Interviewer: What is the target, and where does the binder sit?

Designer: It is a bacterial protein containing DUF497. The binder, a nanobody, is modelled against its first helix and a nearby strand, with CDR3 running along that strand.

Interviewer: The target sequence is: MDAYERLARCTGFDWDEGNVLKNWVKHRVTAAECEQIFFNCPLVVTEDVGHSQAEGRMYALGQTDGGELLLVVFTFRRNLIRVISARGMSKKERKEYEVS

The starting nanobody, numbered sequentially rather than by an antibody scheme, is: QVQLQESGGGLVQAGGSLRLSCAASGRISNFDLMGWYRQAPGKEREFVATITSNGTTDYADSVKGRFTISRDNAKNTVYLQMNSLKPEDTAVYYCAAFYFRRGDSPNILIIYVYWGQGTQVTVSS

This is the structural model for those sequences.
Amino acid sequence: MDAYERLARCTGFDWDEGNVLKNWVKHRVTAAECEQIFFNCPLVVTEDVGHSQAEGRMYALGQTDGGELLLVVFTFRRNLIRVISARGMSKKERKEYEVS
Amino acid sequence: QVQLQESGGGLVQAGGSLRLSCAASGRISNFDLMGWYRQAPGKEREFVATITSNGTTDYADSVKGRFTISRDNAKNTVYLQMNSLKPEDTAVYYCAAFYFRRGDSPNILIIYVYWGQGTQVTVSS
């Protein structure tokens, strides 16, 4: 199944003790904000298939409901999005995102 | 400069039918995937159906046999025919469109995702 088909079929997010507070502690990004970027426009998702022999990490650039610009690194767990890390976009990432 | 506009929502009795439409406008006219998602009050947005530019369809189990997705590539428009509607189909229905490109190297896939504003569907018993 192609990455975009998996993204299109996702039914939710996979949160547990291992990831639910991690990004708040490190980068002041809440789990809710990570989820929001997947439902705001635009969302730019990058898959680098050359660096993974199995399901690799995906990189999402998007914005929260409040307009904060985030990079969210995630993987798929069955039909769920598993957030690995989240932080504000770098200057370079913001420039790329804003022309999308 | 991509906009998706849904229409066709409304109030309908259980067992009834509705047809949703979503027209895309702006700089992209060749989306690789278009689809429909829905969000009921207090619930997460869920997948309903998708259709590729080649006409390949995919449906959530809860709507198979009742809903039919189609698209008109010339009009840059996707449709959802909803039959045998049930109260649990009540939700805001969102159109989505996916456009993908290869990045600077051939092993990089970039996916652009756009959403509509949503149209309310209410199914009364």

How should we read the outcomes?

Designer: Structures and outcomes alike are computed, so a prediction, not an assay, decides each verdict. Every round compares a binder variant with the working design, the best so far.

Interviewer: Binder F98, in CDR3, rests against target L7 and A8. Does the binder bind better with F98Y?

Designer: Yes, predicted binding is better, and Y98 enters the working design. It touches the same helix residues, so the contacts don't explain the gain. Its hydroxyl may suit a partly exposed spot.

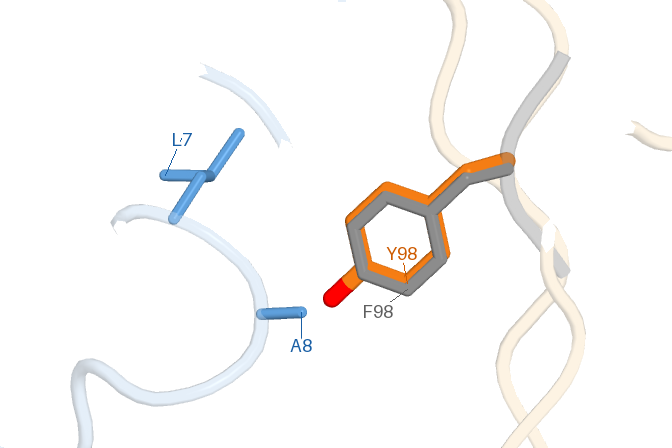
F98Y beside target L7 and A8, with the old side chain gray, the new one orange and target residues blue. In every panel, a dashed line is a polar contact in that particular model; the text follows the consensus of the predictions, so the two can differ.

Interviewer: CDR3's I108 grazes target T46 and E47. What is the expected outcome of I108T?

Designer: Probably much diminished binding, so I108 stays. Threonine settles against target T46, and binder I111 against target V45, but these added contacts leave the loss unexplained.

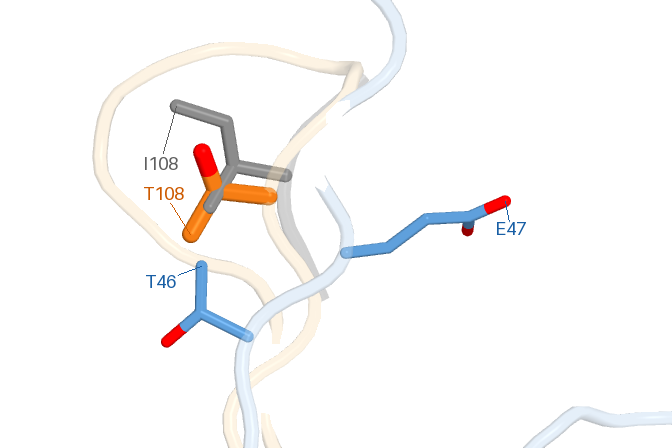
I108T beside target T46 and E47.

Interviewer: CDR1's F31 has no lasting contact, while CDR3's L109 pairs its backbone with target E47. Are F31Y and L109I together predicted to strengthen or weaken binding?

Designer: They are predicted to weaken it greatly, and neither is kept. Y31 finds no partner, I109 touches E47 without the backbone hydrogen bond, and binder N107 loses its bond to target V49. Disturbed strand pairing may outweigh packing gained elsewhere, though neither substitution is isolated.

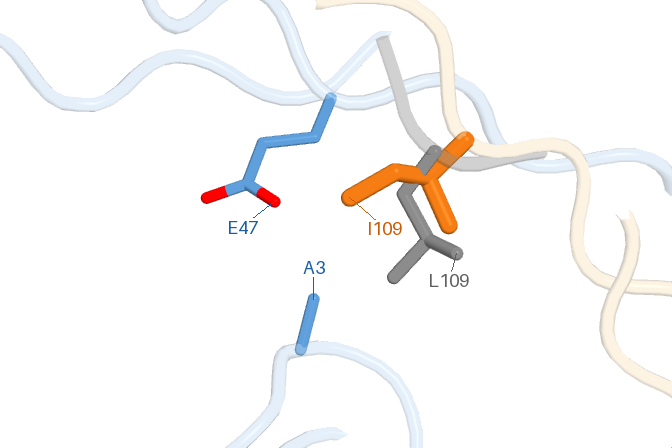
L109I beside target A3 and E47.

Interviewer: Binder I108 and L109 still lie along target T46 and E47. Predict the effect of I108T with L109N on complex formation.

Designer: It is predicted to be favoured, and both are carried forward. The contacts hardly change, with N109 keeping the backbone bond to E47. Since I108T alone fared badly, asparagine seems to make the difference, perhaps by offering a polar neighbour to that glutamate.

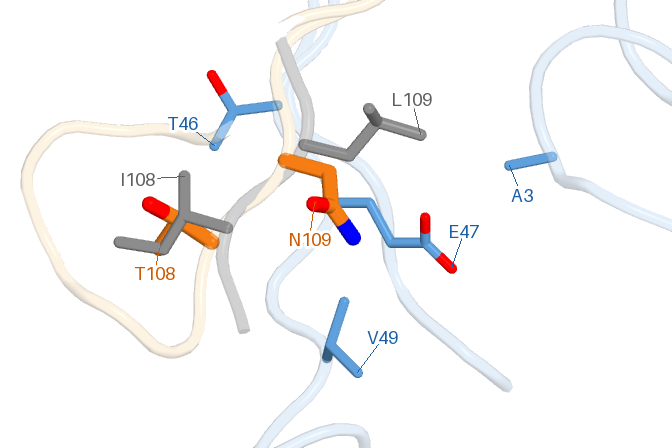
I108T and L109N beside target A3, T46, E47 and V49.

Interviewer: CDR1's R27 brushes target V99 and S100. Would R27S hurt the binder's grip?

Designer: Yes, it is expected to weaken binding, so R27 stays. Serine makes no stable contact, possibly because it lacks arginine's reach and charge.

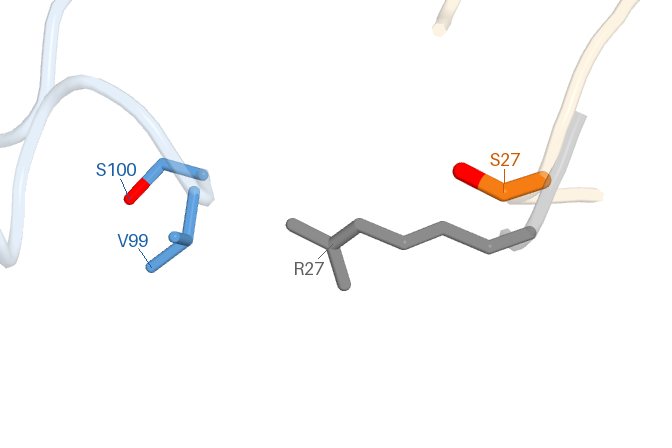
R27S near target V99 and S100.

Interviewer: CDR1's D32 and CDR3's F100 both lean on target Y4. Is binding better with D32N and F100V?

Designer: No, it is predicted to be about the same, and the working design stands. Both still touch Y4, but the pose shifts. Binder N107 and N109 now pair with target E47 and V45, two residues along the strand, while binder L33 and Y98 lose helix contacts. Gains and losses may cancel.

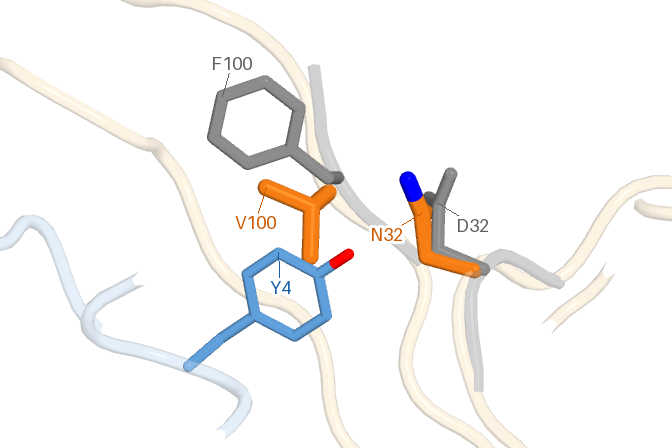
D32N and F100V around target Y4, with the two binders overlaid.

Interviewer: CDR2's D58 forms a salt bridge with target R9, and CDR3's I111 nestles against target A3, Y4 and V45. What do you expect from D58E with I111Y?

Designer: Predicted binding is diminished, so both are dropped. Y111 keeps those contacts and adds a hydrogen bond to target E47, but E58 touches R9 without the salt bridge. The lost charge pair or tyrosine's bulk could be responsible.

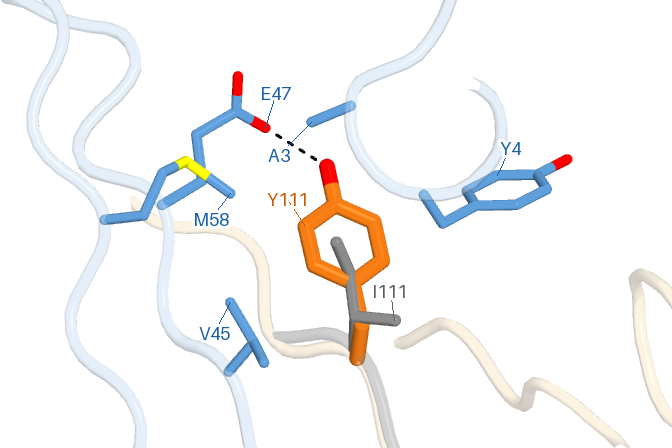
I111Y among target A3, Y4, V45, E47 and M58.

Interviewer: Binder D32 rests on target Y4, and CDR2's N54 has no regular partner. Should D32N with N54G strengthen or weaken binding?

Designer: The pair is predicted to strengthen it and joins the working design. N32 still meets Y4 and G54 makes no lasting contact, so the contacts offer no explanation. Removing a charge or easing a loop turn might help, but neither substitution can claim the credit.

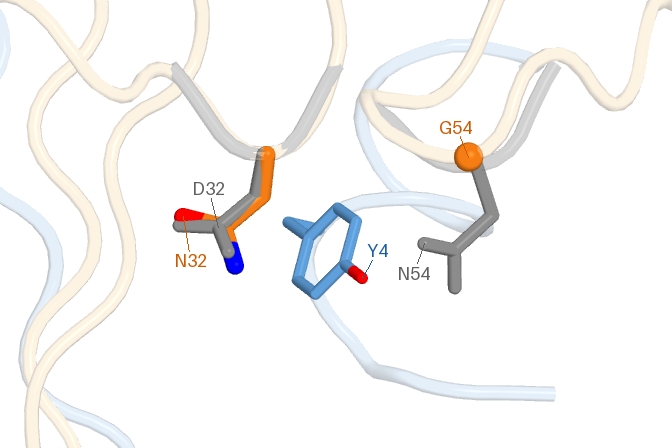
D32N and N54G, shown with target Y4.

Interviewer: Binder T108 skims target residues T46 to V49, and binder N109 now has a hydrogen bond to target E47 besides the backbone one. How would T108I with N109L affect complex formation?

Designer: It is predicted to be strongly disfavoured, so T108 and N109 remain. Leucine keeps only the backbone bond, and binder N32 leaves target Y4. Losing the polar contact is a plausible cause.

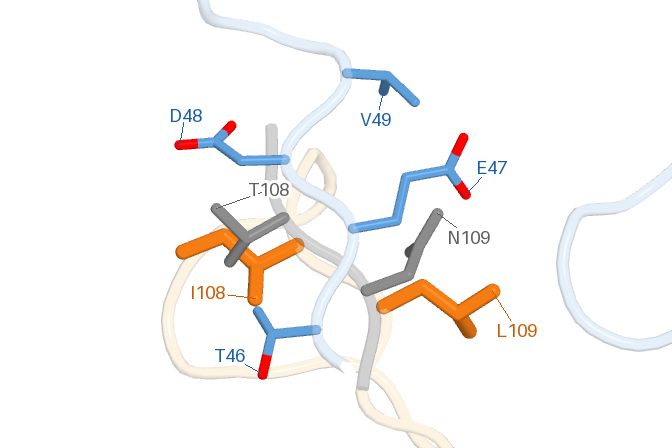
T108I and N109L along target T46, E47, D48 and V49.

Interviewer: Binder N107 pairs its backbone with target V49, next to T108's light contacts. Would N107V with T108S hurt the grip?

Designer: Yes, predicted binding is far weaker, and both are discarded. No reliable pose emerges, so new contacts can't be read. Branched valine might suit this stretch of loop poorly, but the serine could also matter.

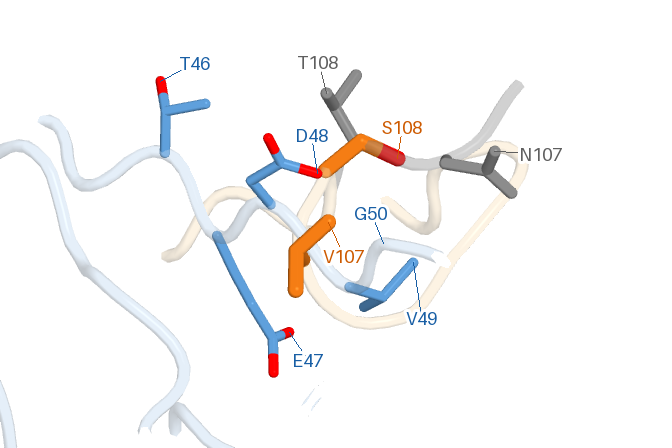
N107V and T108S laid onto the earlier pose, beside target T46 to G50.

Interviewer: Binder Y98 sits on target L7 and A8, while CDR3's I110 grazes target V44, V45 and T46. Does the binder do better with Y98N and I110Y?

Designer: No, it is predicted to bind far worse, and neither is adopted. Its placement becomes uncertain. Removing the ring from the helix or adding bulk beside the strand could each be to blame.

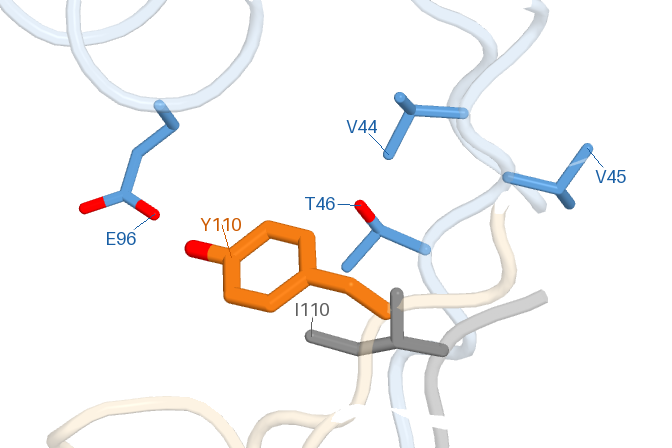
I110Y near target V44, V45, T46 and E96.

Interviewer: Binder N109 has both backbone and side-chain bonding with target E47. What is expected of N109L alone?

Designer: Probably greatly diminished binding, so N109 stays. Only the backbone bond survives there, and binder D58 loses packing against target R9. This round isolates position 109 and suggests that its polar amide matters, at least alongside T108.

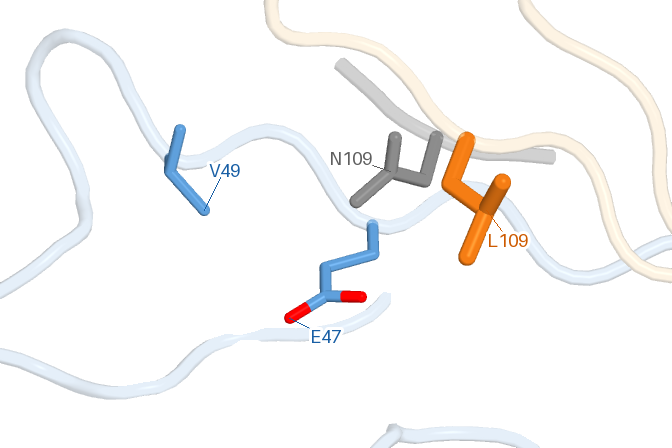
N109L beside target E47 and V49.

Interviewer: Binder R27 still just reaches target V99 and S100. Is R27V predicted to strengthen or weaken binding?

Designer: It is predicted to weaken it, and is set aside. Like serine, valine makes no lasting contact, which fits a need for length or charge.

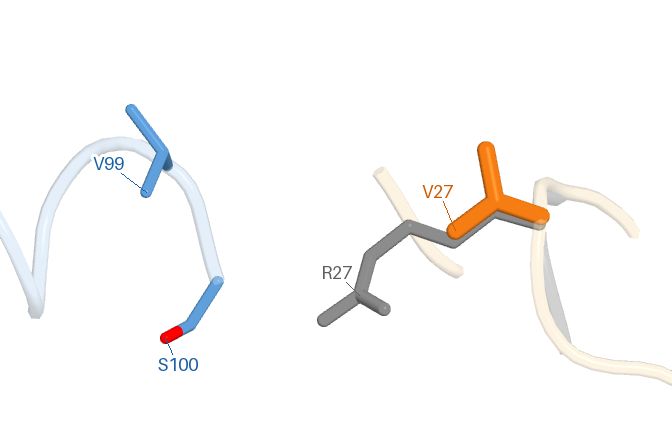
R27V near target V99 and S100.

Interviewer: In CDR3, Y112 lies against target V44 and S100, and Y114 against target C41 and P42. Predict complex formation with Y112L and Y114G.

Designer: It is predicted to be heavily disfavoured, so both tyrosines stay. The variant has no dependable pose. The rings probably supply broad packing, and glycine may also loosen the binder's strand.

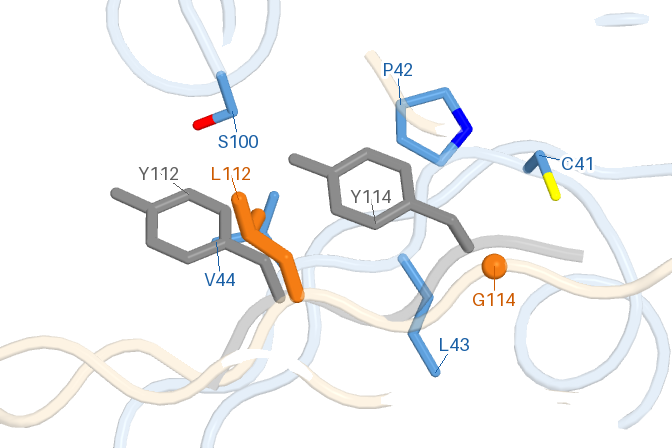
Y112L and Y114G beside target C41 to V44 and S100.

Interviewer: Would R27L, at that light contact with target V99 and S100, hurt the grip?

Designer: Yes, modelled binding falls sharply, and R27 is retained. Leucine also fails to hold a contact. With serine and valine losing too, arginine's charge may suit the target's acidic chain end, though such faint contacts don't explain the size of this drop.

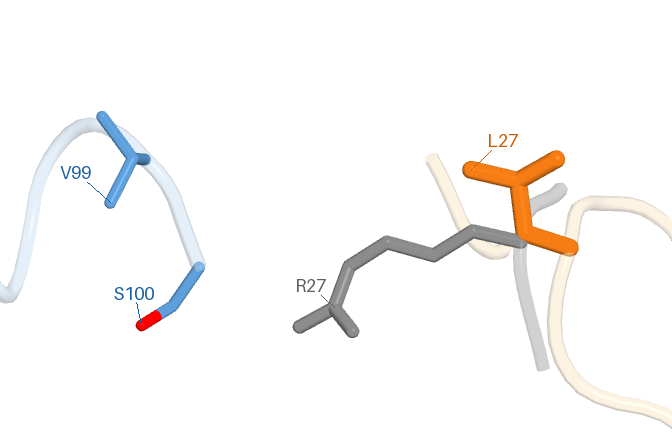
R27L near target V99 and S100.

Interviewer: Binder D58 makes its salt bridge to target R9, and binder N107 pairs with target V49. Is binding better with D58L and N107S?

Designer: No, the prediction is far worse, and neither is kept. S107 holds V49 and adds a backbone bond to target G50. However, L58 touches R9 without a charge to pair with it, and framework F47 loses that arginine. I suspect those losses, though the substitutions aren't separated.

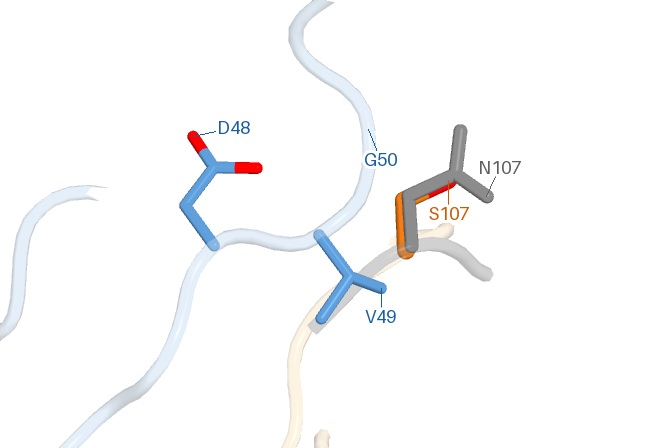
N107S beside target D48, V49 and G50.

Interviewer: CDR1's L33 touches target Y4, and CDR3's V113 both packs and pairs backbones with target L43. What is the expected outcome of L33Y with V113K?

Designer: Probably much weaker binding, so the working design is unchanged. Both keep their contacts, and Y33 adds a hydrogen bond to target E5. Yet binder Y98 loses target L7, and binder N109 its extra bond to target E47. A bulkier ring, or a charge in a nonpolar patch, may unsettle the fit.

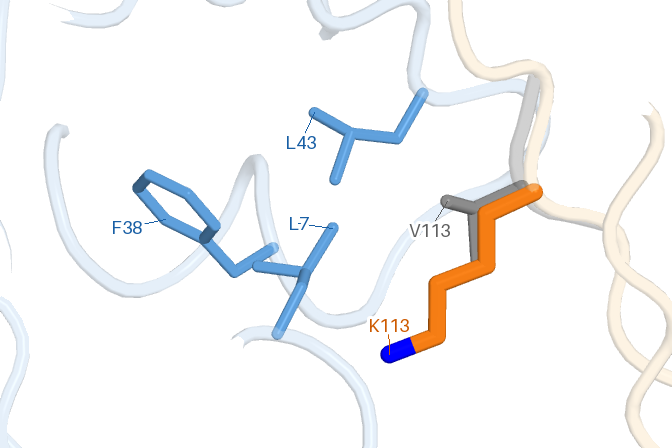
V113K among target L7, F38 and L43.

Interviewer: Binder D58 and N109 engage target R9 and E47 respectively. Would D58N with N109I strengthen or weaken binding?

Designer: They are predicted to weaken it greatly, and both are rejected. The binder takes a different pose. N58 bonds to R9's backbone without a salt bridge, while I109 moves to target A3, Y4 and V45. The original polar contacts may together help set the alignment.

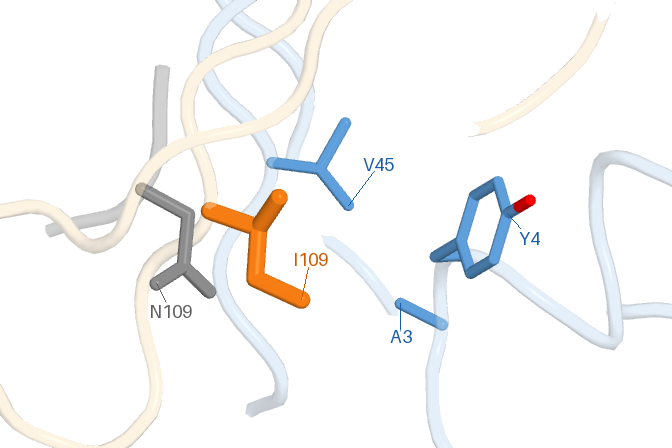
N109I near target A3, Y4 and V45, with the two binders overlaid.

Interviewer: Binder Y112 covers target V44 and S100. What does Y112D do to complex formation?

Designer: It is predicted to be strongly disfavoured, so Y112 stays. No trustworthy pose remains. A short, charged side chain is probably a poor replacement for a ring lying against valine.

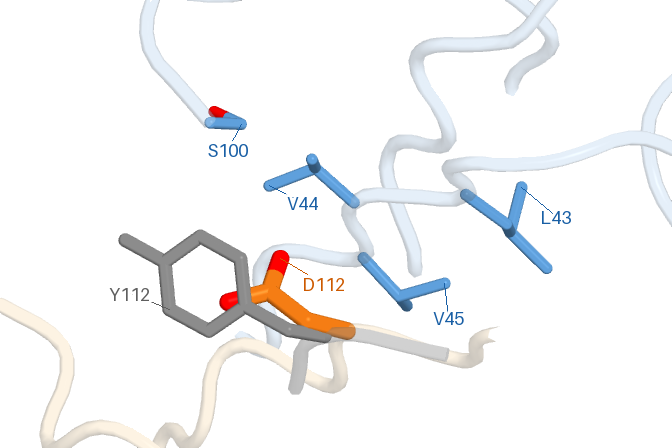
Y112D laid onto the earlier pose, beside target L43, V44, V45 and S100.

Interviewer: Which design comes out best?

Designer: The one carrying D32N, N54G, F98Y, I108T and L109N. It is predicted to bind far better than the start, with a confidently modelled interface.

Its sequence is: QVQLQESGGGLVQAGGSLRLSCAASGRISNFNLMGWYRQAPGKEREFVATITSGGTTDYADSVKGRFTISRDNAKNTVYLQMNSLKPEDTAVYYCAAYYFRRGDSPNTNIIYVYWGQGTQVTVSS

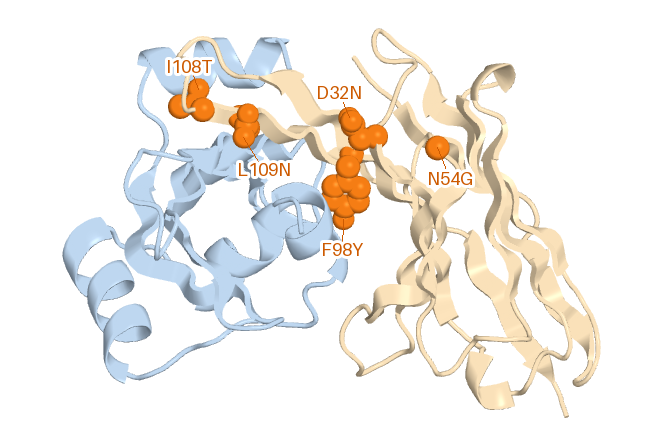
The final complex, with the target pale blue, the binder pale orange and side chains that differ from the start as orange spheres.

Interviewer: So what does this target want from a binder?

Designer: The predictions favour a CDR3 that extends the target's strand pairing, with binder N107, N109, I111 and V113 bonded through their backbones to target V49, E47, V45 and L43. With T108 present, position 109 prefers asparagine to leucine. The best design has aliphatic side chains at 111 and 113 and tyrosines at 112 and 114, though of these only 112 is varied alone.

On the helix, they favour tyrosine at binder position 98 over target L7 and A8, and apparently aspartate at 58 opposite target R9. Binder N32, L33 and F100 surround target Y4, and framework Y37, R45, F47 and W115 add contacts that no round varies. At the rim, arginine is preferred at 27.

The predictions argue against removing the aromatic packing, giving up the salt bridge or disturbing the bonds to target E47. A new hydrogen bond is no guarantee, since several variants gain one and are still predicted to bind worse.